The chemical problem at this site is how to cover a surface that is partly greasy and partly charged. The target, a chemotaxis protein from Caulobacteraceae, presents helices rich in small residues, a loop bearing leucine and phenylalanine, and nearby acidic and basic groups that are costly to take out of water. Every structure here, and the direction of every change in binding, comes from computation, and none has been confirmed by measurement.

The target sequence is: MLSRSRTLLTAVSDELAEIRAQVDELSGLTSELMGYCPPEKLSGVMARIQDFDLLIQRLDGLSGLSAALGAGVPMDTALQVLTLTDQSNRLSPGATQASADKASGDLMLFD

The starting minibinder, 80 residues long, is: SPLAELVKKAKELGGDAELDREIAEAIASELGVDPKRIEFALLEDNLMIKIGYKWFFIPLDEPDAVEEFKEQVRSYLKAQ

Here is the predicted structure of the unmutated complex.
């Protein structure tokens, strides 16, 4: 067991969780400011909020993967944390392009 | 502990949506955490739990893993 490598992966997970929290705050602030937005710009702001949600899911996936690896979970099992197909494809061994079509939508693994 | 019993059942049954909800409710009750902040899944020999933004892993084959999890969560919540 490579203790230093696992300790680093746990710390990376915590750092990603902090970044995710900051993005979540920015998304919340953006949603609050929609009340002051001119009507003709509302669809653009709503699209940005959707981008925040996607970014949050990507950060959460990376944080979970890093945490699983830091806890000693085998790689193939740890990759199952990832719920976004594009992200999973990019992080799989041998990935060369992020060109895979979206498969059957996002999967919610727990709740 | 109710949580410990639910975790044992989850390992034996392979988990399902109803049992997952019972686990989330037990965590919320025992630790004072908003159940809407709890997400989890079975990950082979680990119960994977996310509270807020922090991931915790409970090795299902270790005695006392549930009590260690509770201490980790309490420590995390105090640091918030």
């Amino acid at each position: 067991m490579l203790s230093r490598s696992r300790t680093l992966l746990t710390a990376v997970s915590d750092e990603l969780a902090e970044i995710r929290a900051q993005v979540d705050e920015l998304s919340g602030l953006t949603s609050e400011l929609m009340g002051y937005c001119p009507p003709e710009k509302l669809s653009g702001v709503m699209a940005r909020i959707q981008d925040f949600d996607l970014l949050i899911q990507r950060l959460d996936g990376l944080s979970g993967l890093s945490a699983a690896l830091g806890a000693g979970v085998p790689m193939d099992t740890a990759l199952q944390v990832l719920t976004l197909t594009d992200q999973s494809n990019r992080l799989s061994p041998g990935a060369t392009q992020a060109s895979a079509d979206k498969a059957s939508g996002d999967l919610m693994l727990f709740d | 502990s109710p949580l410990a019993e639910l975790v044992k059942k989850a390992k034996e049954l392979g988990g399902d949506a109803e049992l997952d909800r019972e686990i989330a409710e037990a965590i919320a009750s025992e630790l004072g955490v908003d159940p809407k902040r709890i997400e989890f899944a079975l990950l082979e020999d680990n119960l994977m739990i996310k509270i807020g933004y922090k991931w915790f892993f409970i090795p299902l084959d270790e005695p006392d893993a549930v009590e260690e999890f509770k201490e980790q969560v309490r420590s995390y919540l105090k640091a918030q």

Each mutant is made from the best design so far, which I call the template, and is compared with it. Mutations always refer to the binder. At first the template is the starting design, which cannot be placed on the target with confidence.

The predicted outcome of p.Leu43Gln, in the first strand, is a loss of binding. An amide replaces a hydrocarbon and would be harder to bury, but neither design docks reliably, so that explanation is only an inference.

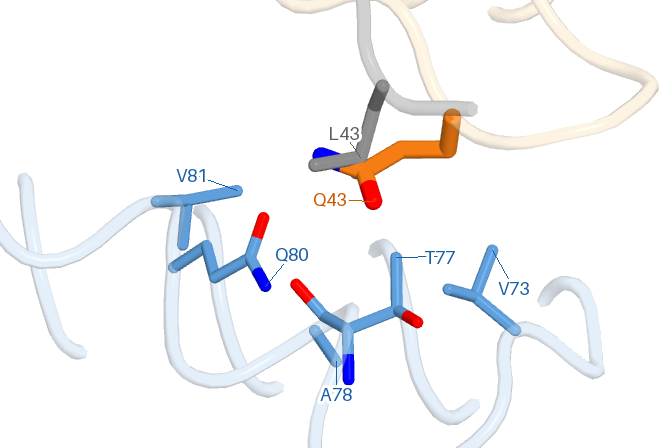
The p.Leu43Gln site, with the old side chain in gray, the new one in orange, and target Val73, Thr77, Gln80 and Val81 in blue. The close-ups each come from a single predicted structure, whose polar contacts are dashed; a bond that most other predictions lack is treated as absent in the text.

With p.Glu39Trp in the first strand and p.Trp55Val in the third, computed binding comes out weaker than for the template. The sheet gains an indole in one place and loses one in another. The pose remains uncertain, and the two effects cannot be separated.

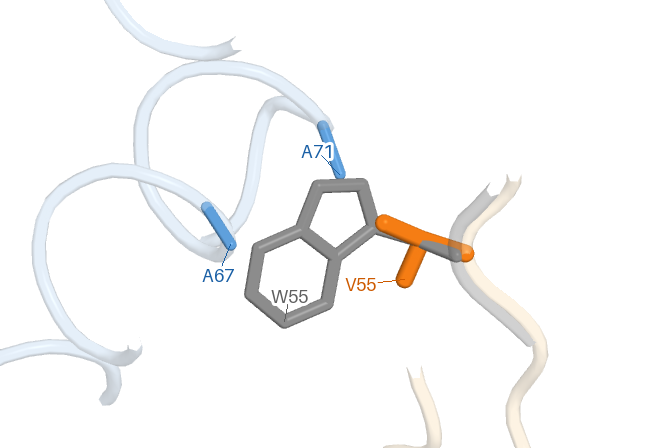
The p.Trp55Val site near target Ala67 and Ala71, with the old binder laid onto the new pose.

After p.Lys50His in the second strand and p.Trp55Ser in the third, modelled binding moves neither up nor down, and the template stays. Giving up a charge and a large ring is a substantial change, though a binder with no settled interface may have little to lose.

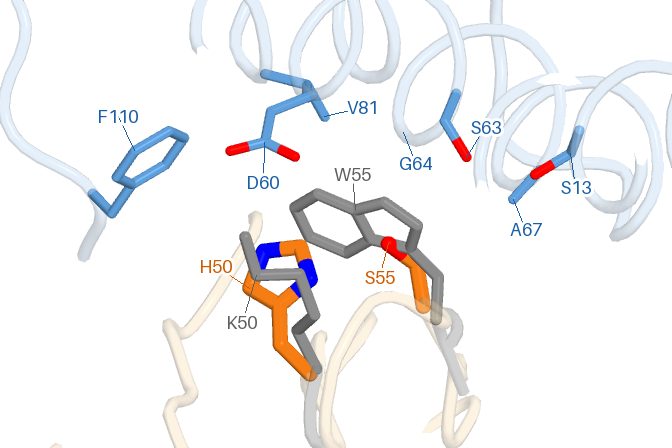
The p.Trp55Ser and p.Lys50His sites, with target Asp60, Ser63, Gly64, Ala67, Val81 and Phe110.

Carrying p.Phe40Tyr in the first strand, the binder is essentially unchanged in predicted binding, and the mutation is not kept. The tyrosine makes no consistent contact with the target, so its added hydroxyl presumably finds no partner there.

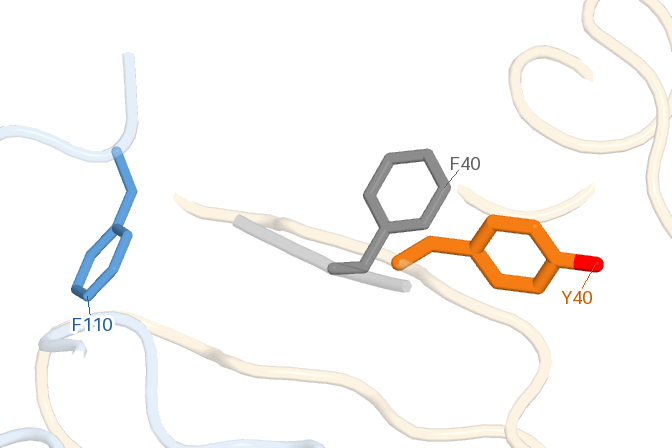
The p.Phe40Tyr site, with target Phe110.

For p.Glu39Leu in the first strand together with p.Tyr53His, in the loop between the second and third strands, the computed outcome is a loss. One removes an acid and the other makes a ring smaller and more polar. Without a dependable pose, I cannot tie the result to a contact.

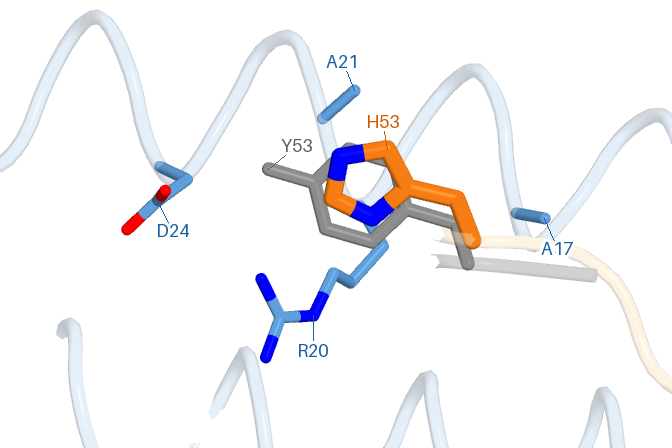
The p.Tyr53His site, with target Ala17, Arg20, Ala21 and Asp24.

With p.Tyr53Asn alone in that loop, predicted binding comes out weaker than for the template. Asparagine can still form hydrogen bonds but has less reach and surface than tyrosine. That may be the cost, although the docking is too doubtful to show it.

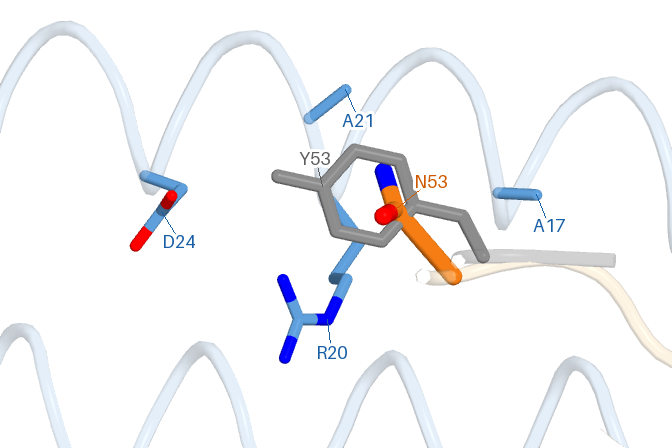
The p.Tyr53Asn site, with target Ala17, Arg20, Ala21 and Asp24.

After p.Ala41Ile and p.Leu43Phe, modelled binding moves downward. Both add hydrophobic bulk to the same face of the first strand, yet the binder still finds no definite orientation. Extra greasy surface alone does not seem to be enough.

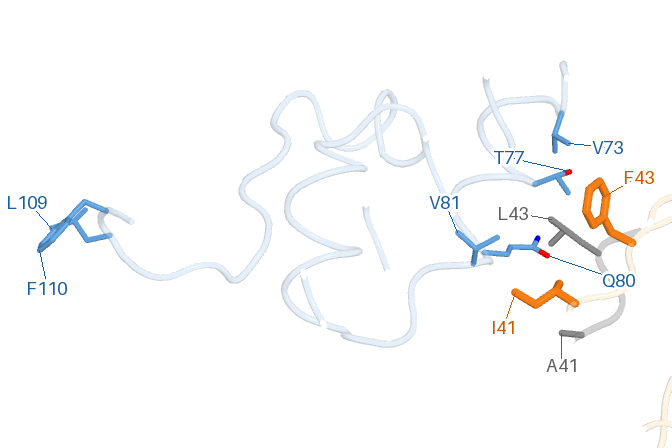
The p.Leu43Phe and p.Ala41Ile sites, with target Val73, Thr77, Gln80, Val81, Leu109 and Phe110.

Carrying p.Phe57Met in the third strand, the binder is predicted to be impaired. A flexible thioether costs more to immobilize than a flat, rigid ring, which is a possible reason, but there are no trustworthy contacts to check it against.

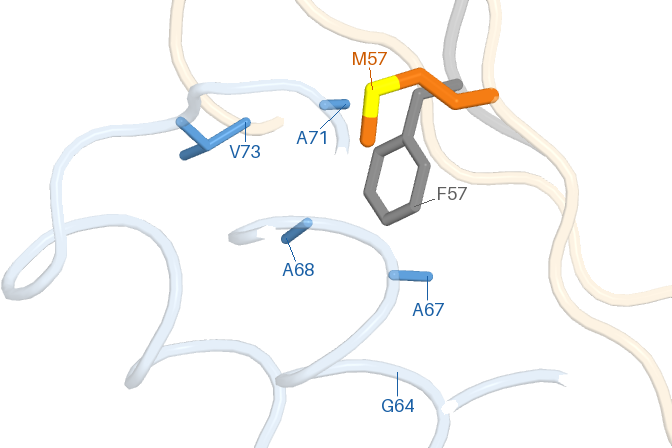
The p.Phe57Met site, with target Gly64, Ala67, Ala68, Ala71 and Val73.

The expected outcome of p.Glu39Arg with p.Lys50Arg is a loss of binding. An acid and a base on the first and second strands become two bases, which could repel each other. The complex is too poorly defined to say more.

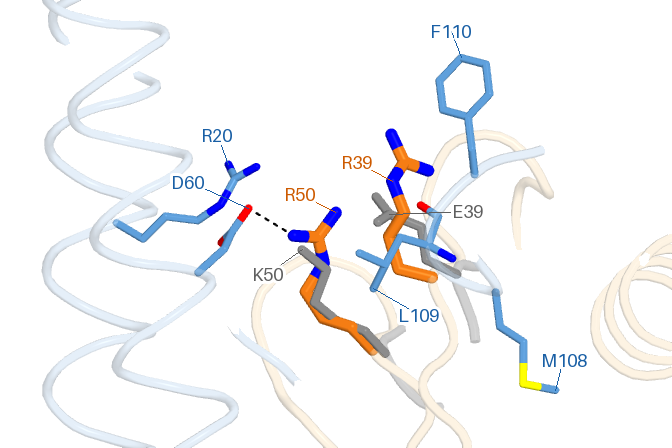
The p.Lys50Arg and p.Glu39Arg sites, with target Arg20, Asp60, Met108, Leu109 and Phe110.

With p.Lys50Arg by itself, computed binding comes out weaker than for the template. The charge is conserved, so I suspect the size or shape of the guanidinium group, though this mutant also lacks a reliable pose.

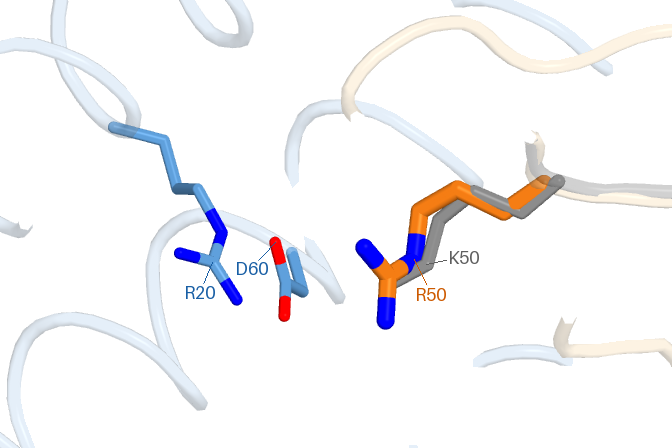
The p.Lys50Arg site, with target Arg20 and Asp60.

After p.Leu43Asn in the first strand and p.Met48Tyr in the second, modelled binding moves downward. This echoes the earlier amide at position 43, but the bulky phenol at 48 could equally be responsible. The placement is uncertain and settles nothing.

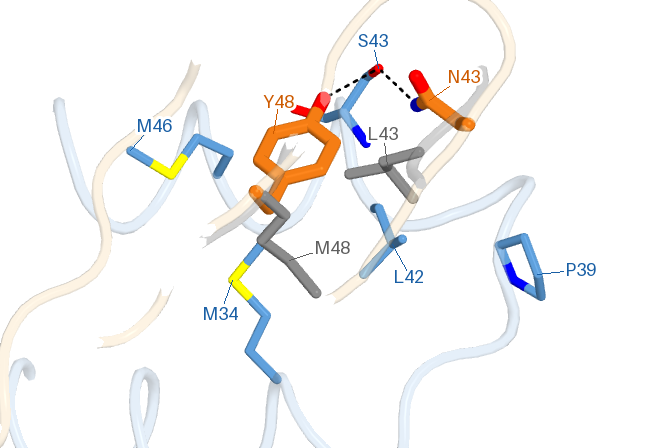
The p.Met48Tyr and p.Leu43Asn sites, with target Met34, Pro39, Leu42, Ser43 and Met46 and the old binder laid onto the new pose.

Carrying p.Tyr53Ser in the loop, the binder is impaired in predicted binding. As with asparagine, a short, neutral, polar side chain appears to be a poor substitute for the tyrosine, and again no contacts can be assigned.

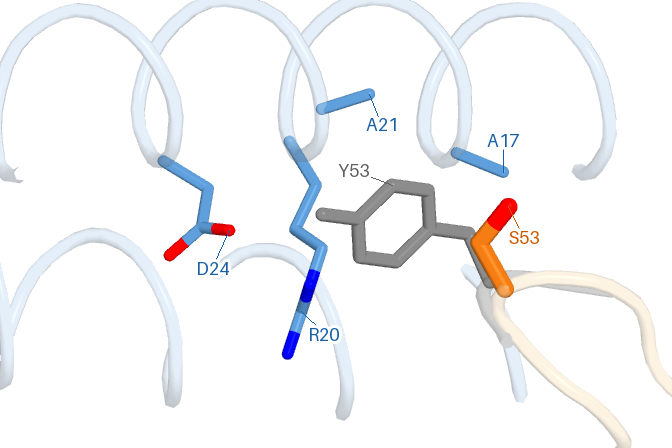
The p.Tyr53Ser site, with target Ala17, Arg20, Ala21 and Asp24.

For p.Ala41Arg in the first strand with p.Glu44Gln in the loop that follows it, the computed outcome is no appreciable change, and neither is kept. Both make the binder more positive without giving it a clear pose. Their effects may be small or may cancel.

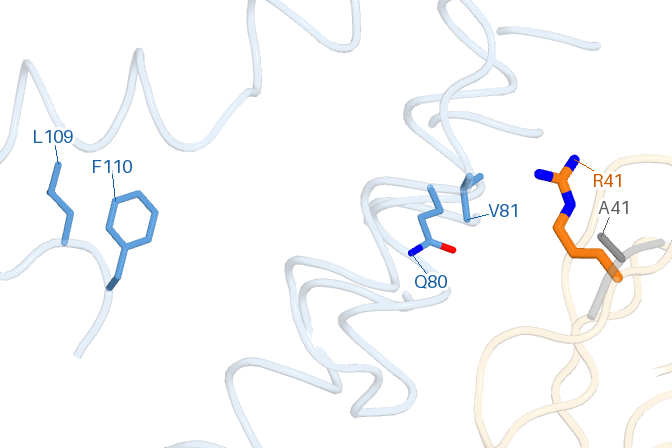
The p.Ala41Arg site, with target Gln80, Val81, Leu109 and Phe110.

With p.Phe40Tyr and p.Glu44His, in the same strand and loop, predicted binding comes out weaker than for the template. Because p.Phe40Tyr alone is about neutral, suspicion falls on the histidine or on the combination. The unsettled docking offers no mechanism.

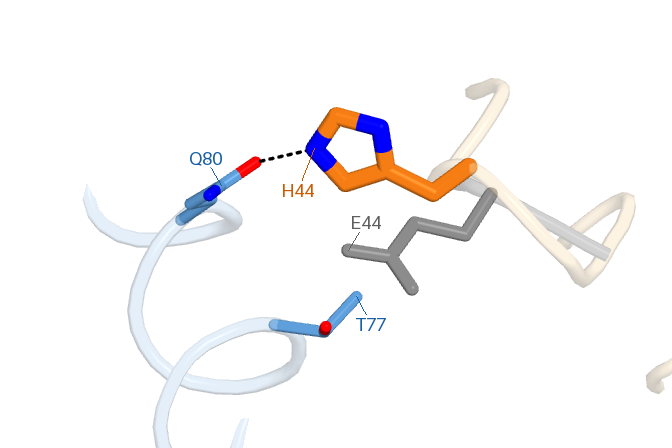
The p.Glu44His site, with target Thr77 and Gln80.

After p.Met48Ile in the second strand, modelled binding moves sharply upward, and this mutant becomes the template. The binder now has a definite pose, in which its Ile48 just grazes target Val81, Leu109 and Phe110. Those hydrophobic neighbours suit an aliphatic side chain, but such light contact hardly explains so large a gain. Isoleucine is beta-branched, favors strands and is less flexible than methionine, so it may help organize the binding face of the sheet.

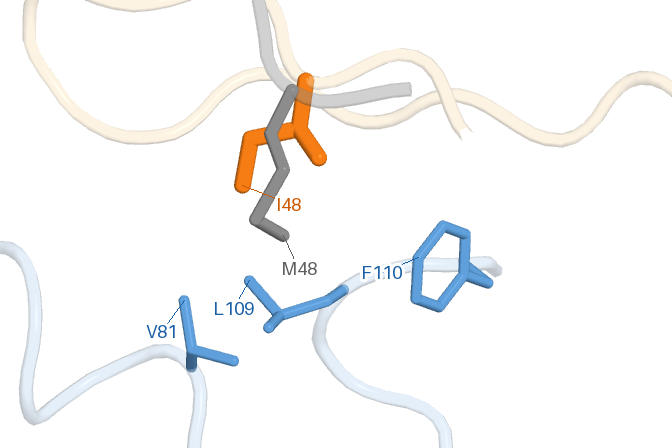
The p.Met48Ile site, with target Val81, Leu109 and Phe110.

Carrying p.Phe40Val in the first strand and p.Tyr53Glu in the loop before the third, the binder is improved in predicted binding, and both mutations join the template. Binder Tyr53 lies against target Arg20 and Ala21 and hydrogen-bonds to Asp24. The glutamate gives up the latter two contacts but stays against Arg20 and forms a salt bridge with it, something the neutral replacements cannot offer.

At position 40, phenylalanine only brushes target Leu109 and Phe110, and valine brushes Phe110 alone. Meanwhile binder Ala41 gains packing against target Phe110, and binder Trp55 against target Leu109. The gain could come from the charge pair, from closer seating against the target loop, or from both, since neither mutation is tested alone.

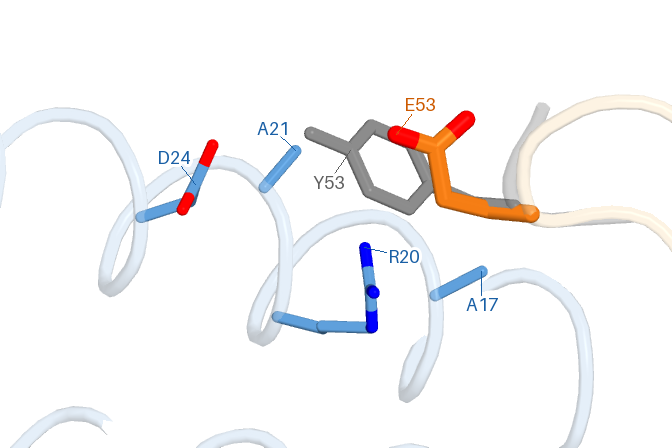
The p.Tyr53Glu site, with target Ala17, Arg20, Ala21 and Asp24.

The predicted outcome of p.Glu44Gly, in the loop after the first strand, is a large loss of binding, so the glutamate stays. Binder Glu44 hydrogen-bonds to target Thr77 and Gln80 and rests against Thr77, whereas glycine scarcely reaches that threonine. Binder Leu43 picks up contact with target Val81, but binder Trp55 loses its packing against target Asp60. The likely cost is the removal of a polar anchor, perhaps made worse by a looser loop. Glutamine could preserve such hydrogen bonds, which fits the earlier neutral mutant containing it.

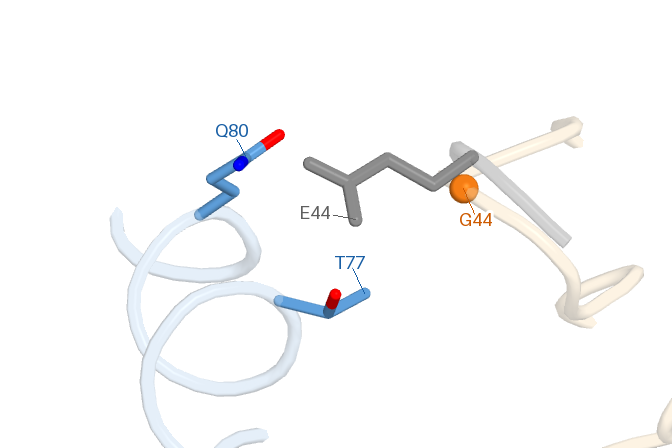
The p.Glu44Gly site, with target Thr77 and Gln80.

With p.Asn46Tyr in the second strand, computed binding comes out stronger than for the template, and the mutation is carried forward. The asparagine makes only glancing contact with target Val73, while the tyrosine lies against Val73, Pro74 and Thr77. Binder Phe57 also gains contact with target Val81. Aromatic rings sit well on proline and valine, so the benefit probably comes from covering nonpolar surface beyond the reach of the small amide.

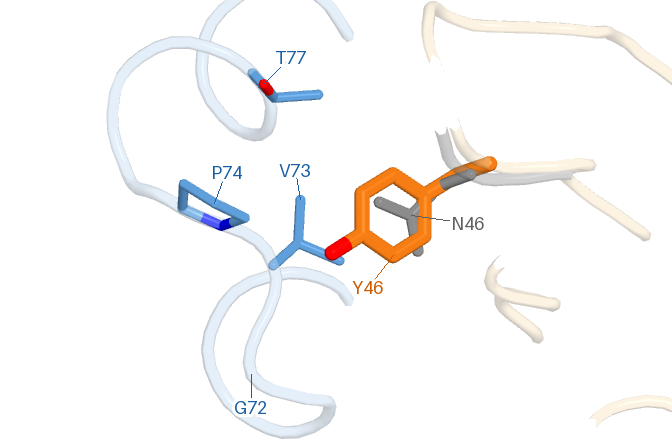
The p.Asn46Tyr site, with target Gly72, Val73, Pro74 and Thr77.

After p.Trp55Lys in the third strand, modelled binding moves steeply downward, and the template is retained. The tryptophan hydrogen-bonds to target Asp60 and spreads across Asp60, Ser63, Gly64, Ala67, Val81, Leu109 and Phe110. Lysine replaces all of this with a salt bridge to Asp60, and binder Ile48 loses its packing against target Leu109. A charge pair apparently cannot make up for a ring that fills the space between helices and loop. Serine is tolerated here alongside p.Lys50His, but in a template with no established pose to disrupt.

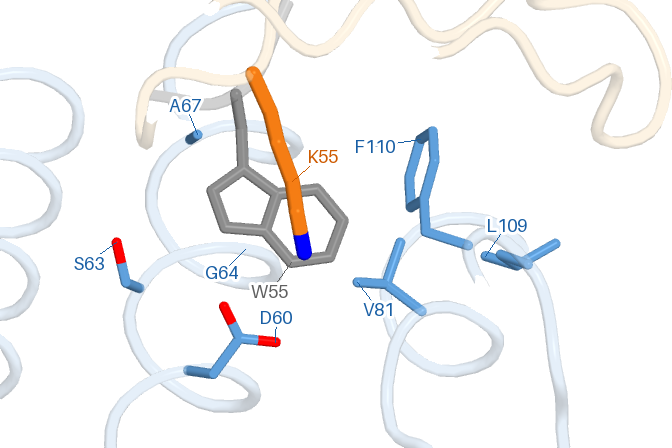
The p.Trp55Lys site, with target Asp60, Ser63, Gly64, Ala67, Val81, Leu109 and Phe110.

The highest-ranked design in the series combines p.Phe40Val, p.Asn46Tyr, p.Met48Ile and p.Tyr53Glu. It is predicted to bind far better than the starting design, and its interface is modelled with confidence.

Its sequence is: SPLAELVKKAKELGGDAELDREIAEAIASELGVDPKRIEVALLEDYLIIKIGEKWFFIPLDEPDAVEEFKEQVRSYLKAQ

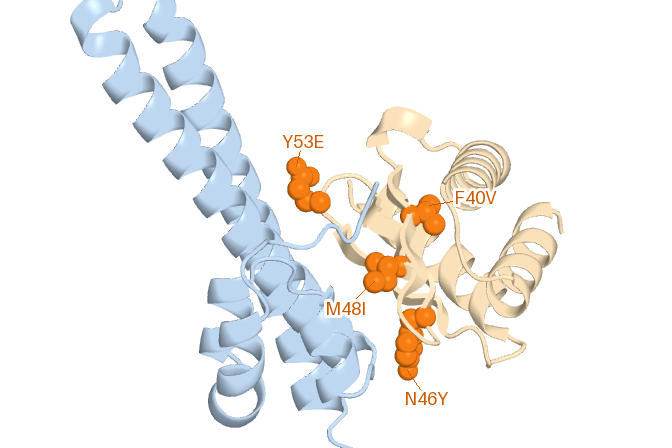
The whole final complex, with the target in pale blue, the binder in pale orange and the side chains that differ from the start as orange spheres.

Against this target, the predictions favor a sheet with a hydrophobic centre. The binder's position 55 is best served by tryptophan, which covers the small helical residues around target Gly64, reaches Leu109 and Phe110, and hydrogen-bonds to Asp60. Position 48 favors the branched aliphatic isoleucine, which joins binder Ala41 against the same target loop. Aromatic rings at 46 and 57 extend the cover over target Val73 and its neighbours, while leucine at 43 rests on target Thr77 and Gln80.

Around that centre, the predictions favor polar side chains with specific partners. Binder Glu44 hydrogen-bonds to target Thr77 and Gln80, and binder Glu53, Lys50 and Lys54 pair with target Arg20, Asp60 and Asp14 respectively, although position 54 is never varied. Binder Glu39 and Lys50 also lie against target Phe110, and that lysine sits close to the like charge of target Arg20.

The changes most clearly disfavored are glycine at 44 and lysine at 55. On weaker evidence, from designs without a reliable pose, the predictions also argue against glutamine at 43, arginine at 50, short neutral side chains at 53 and methionine at 57.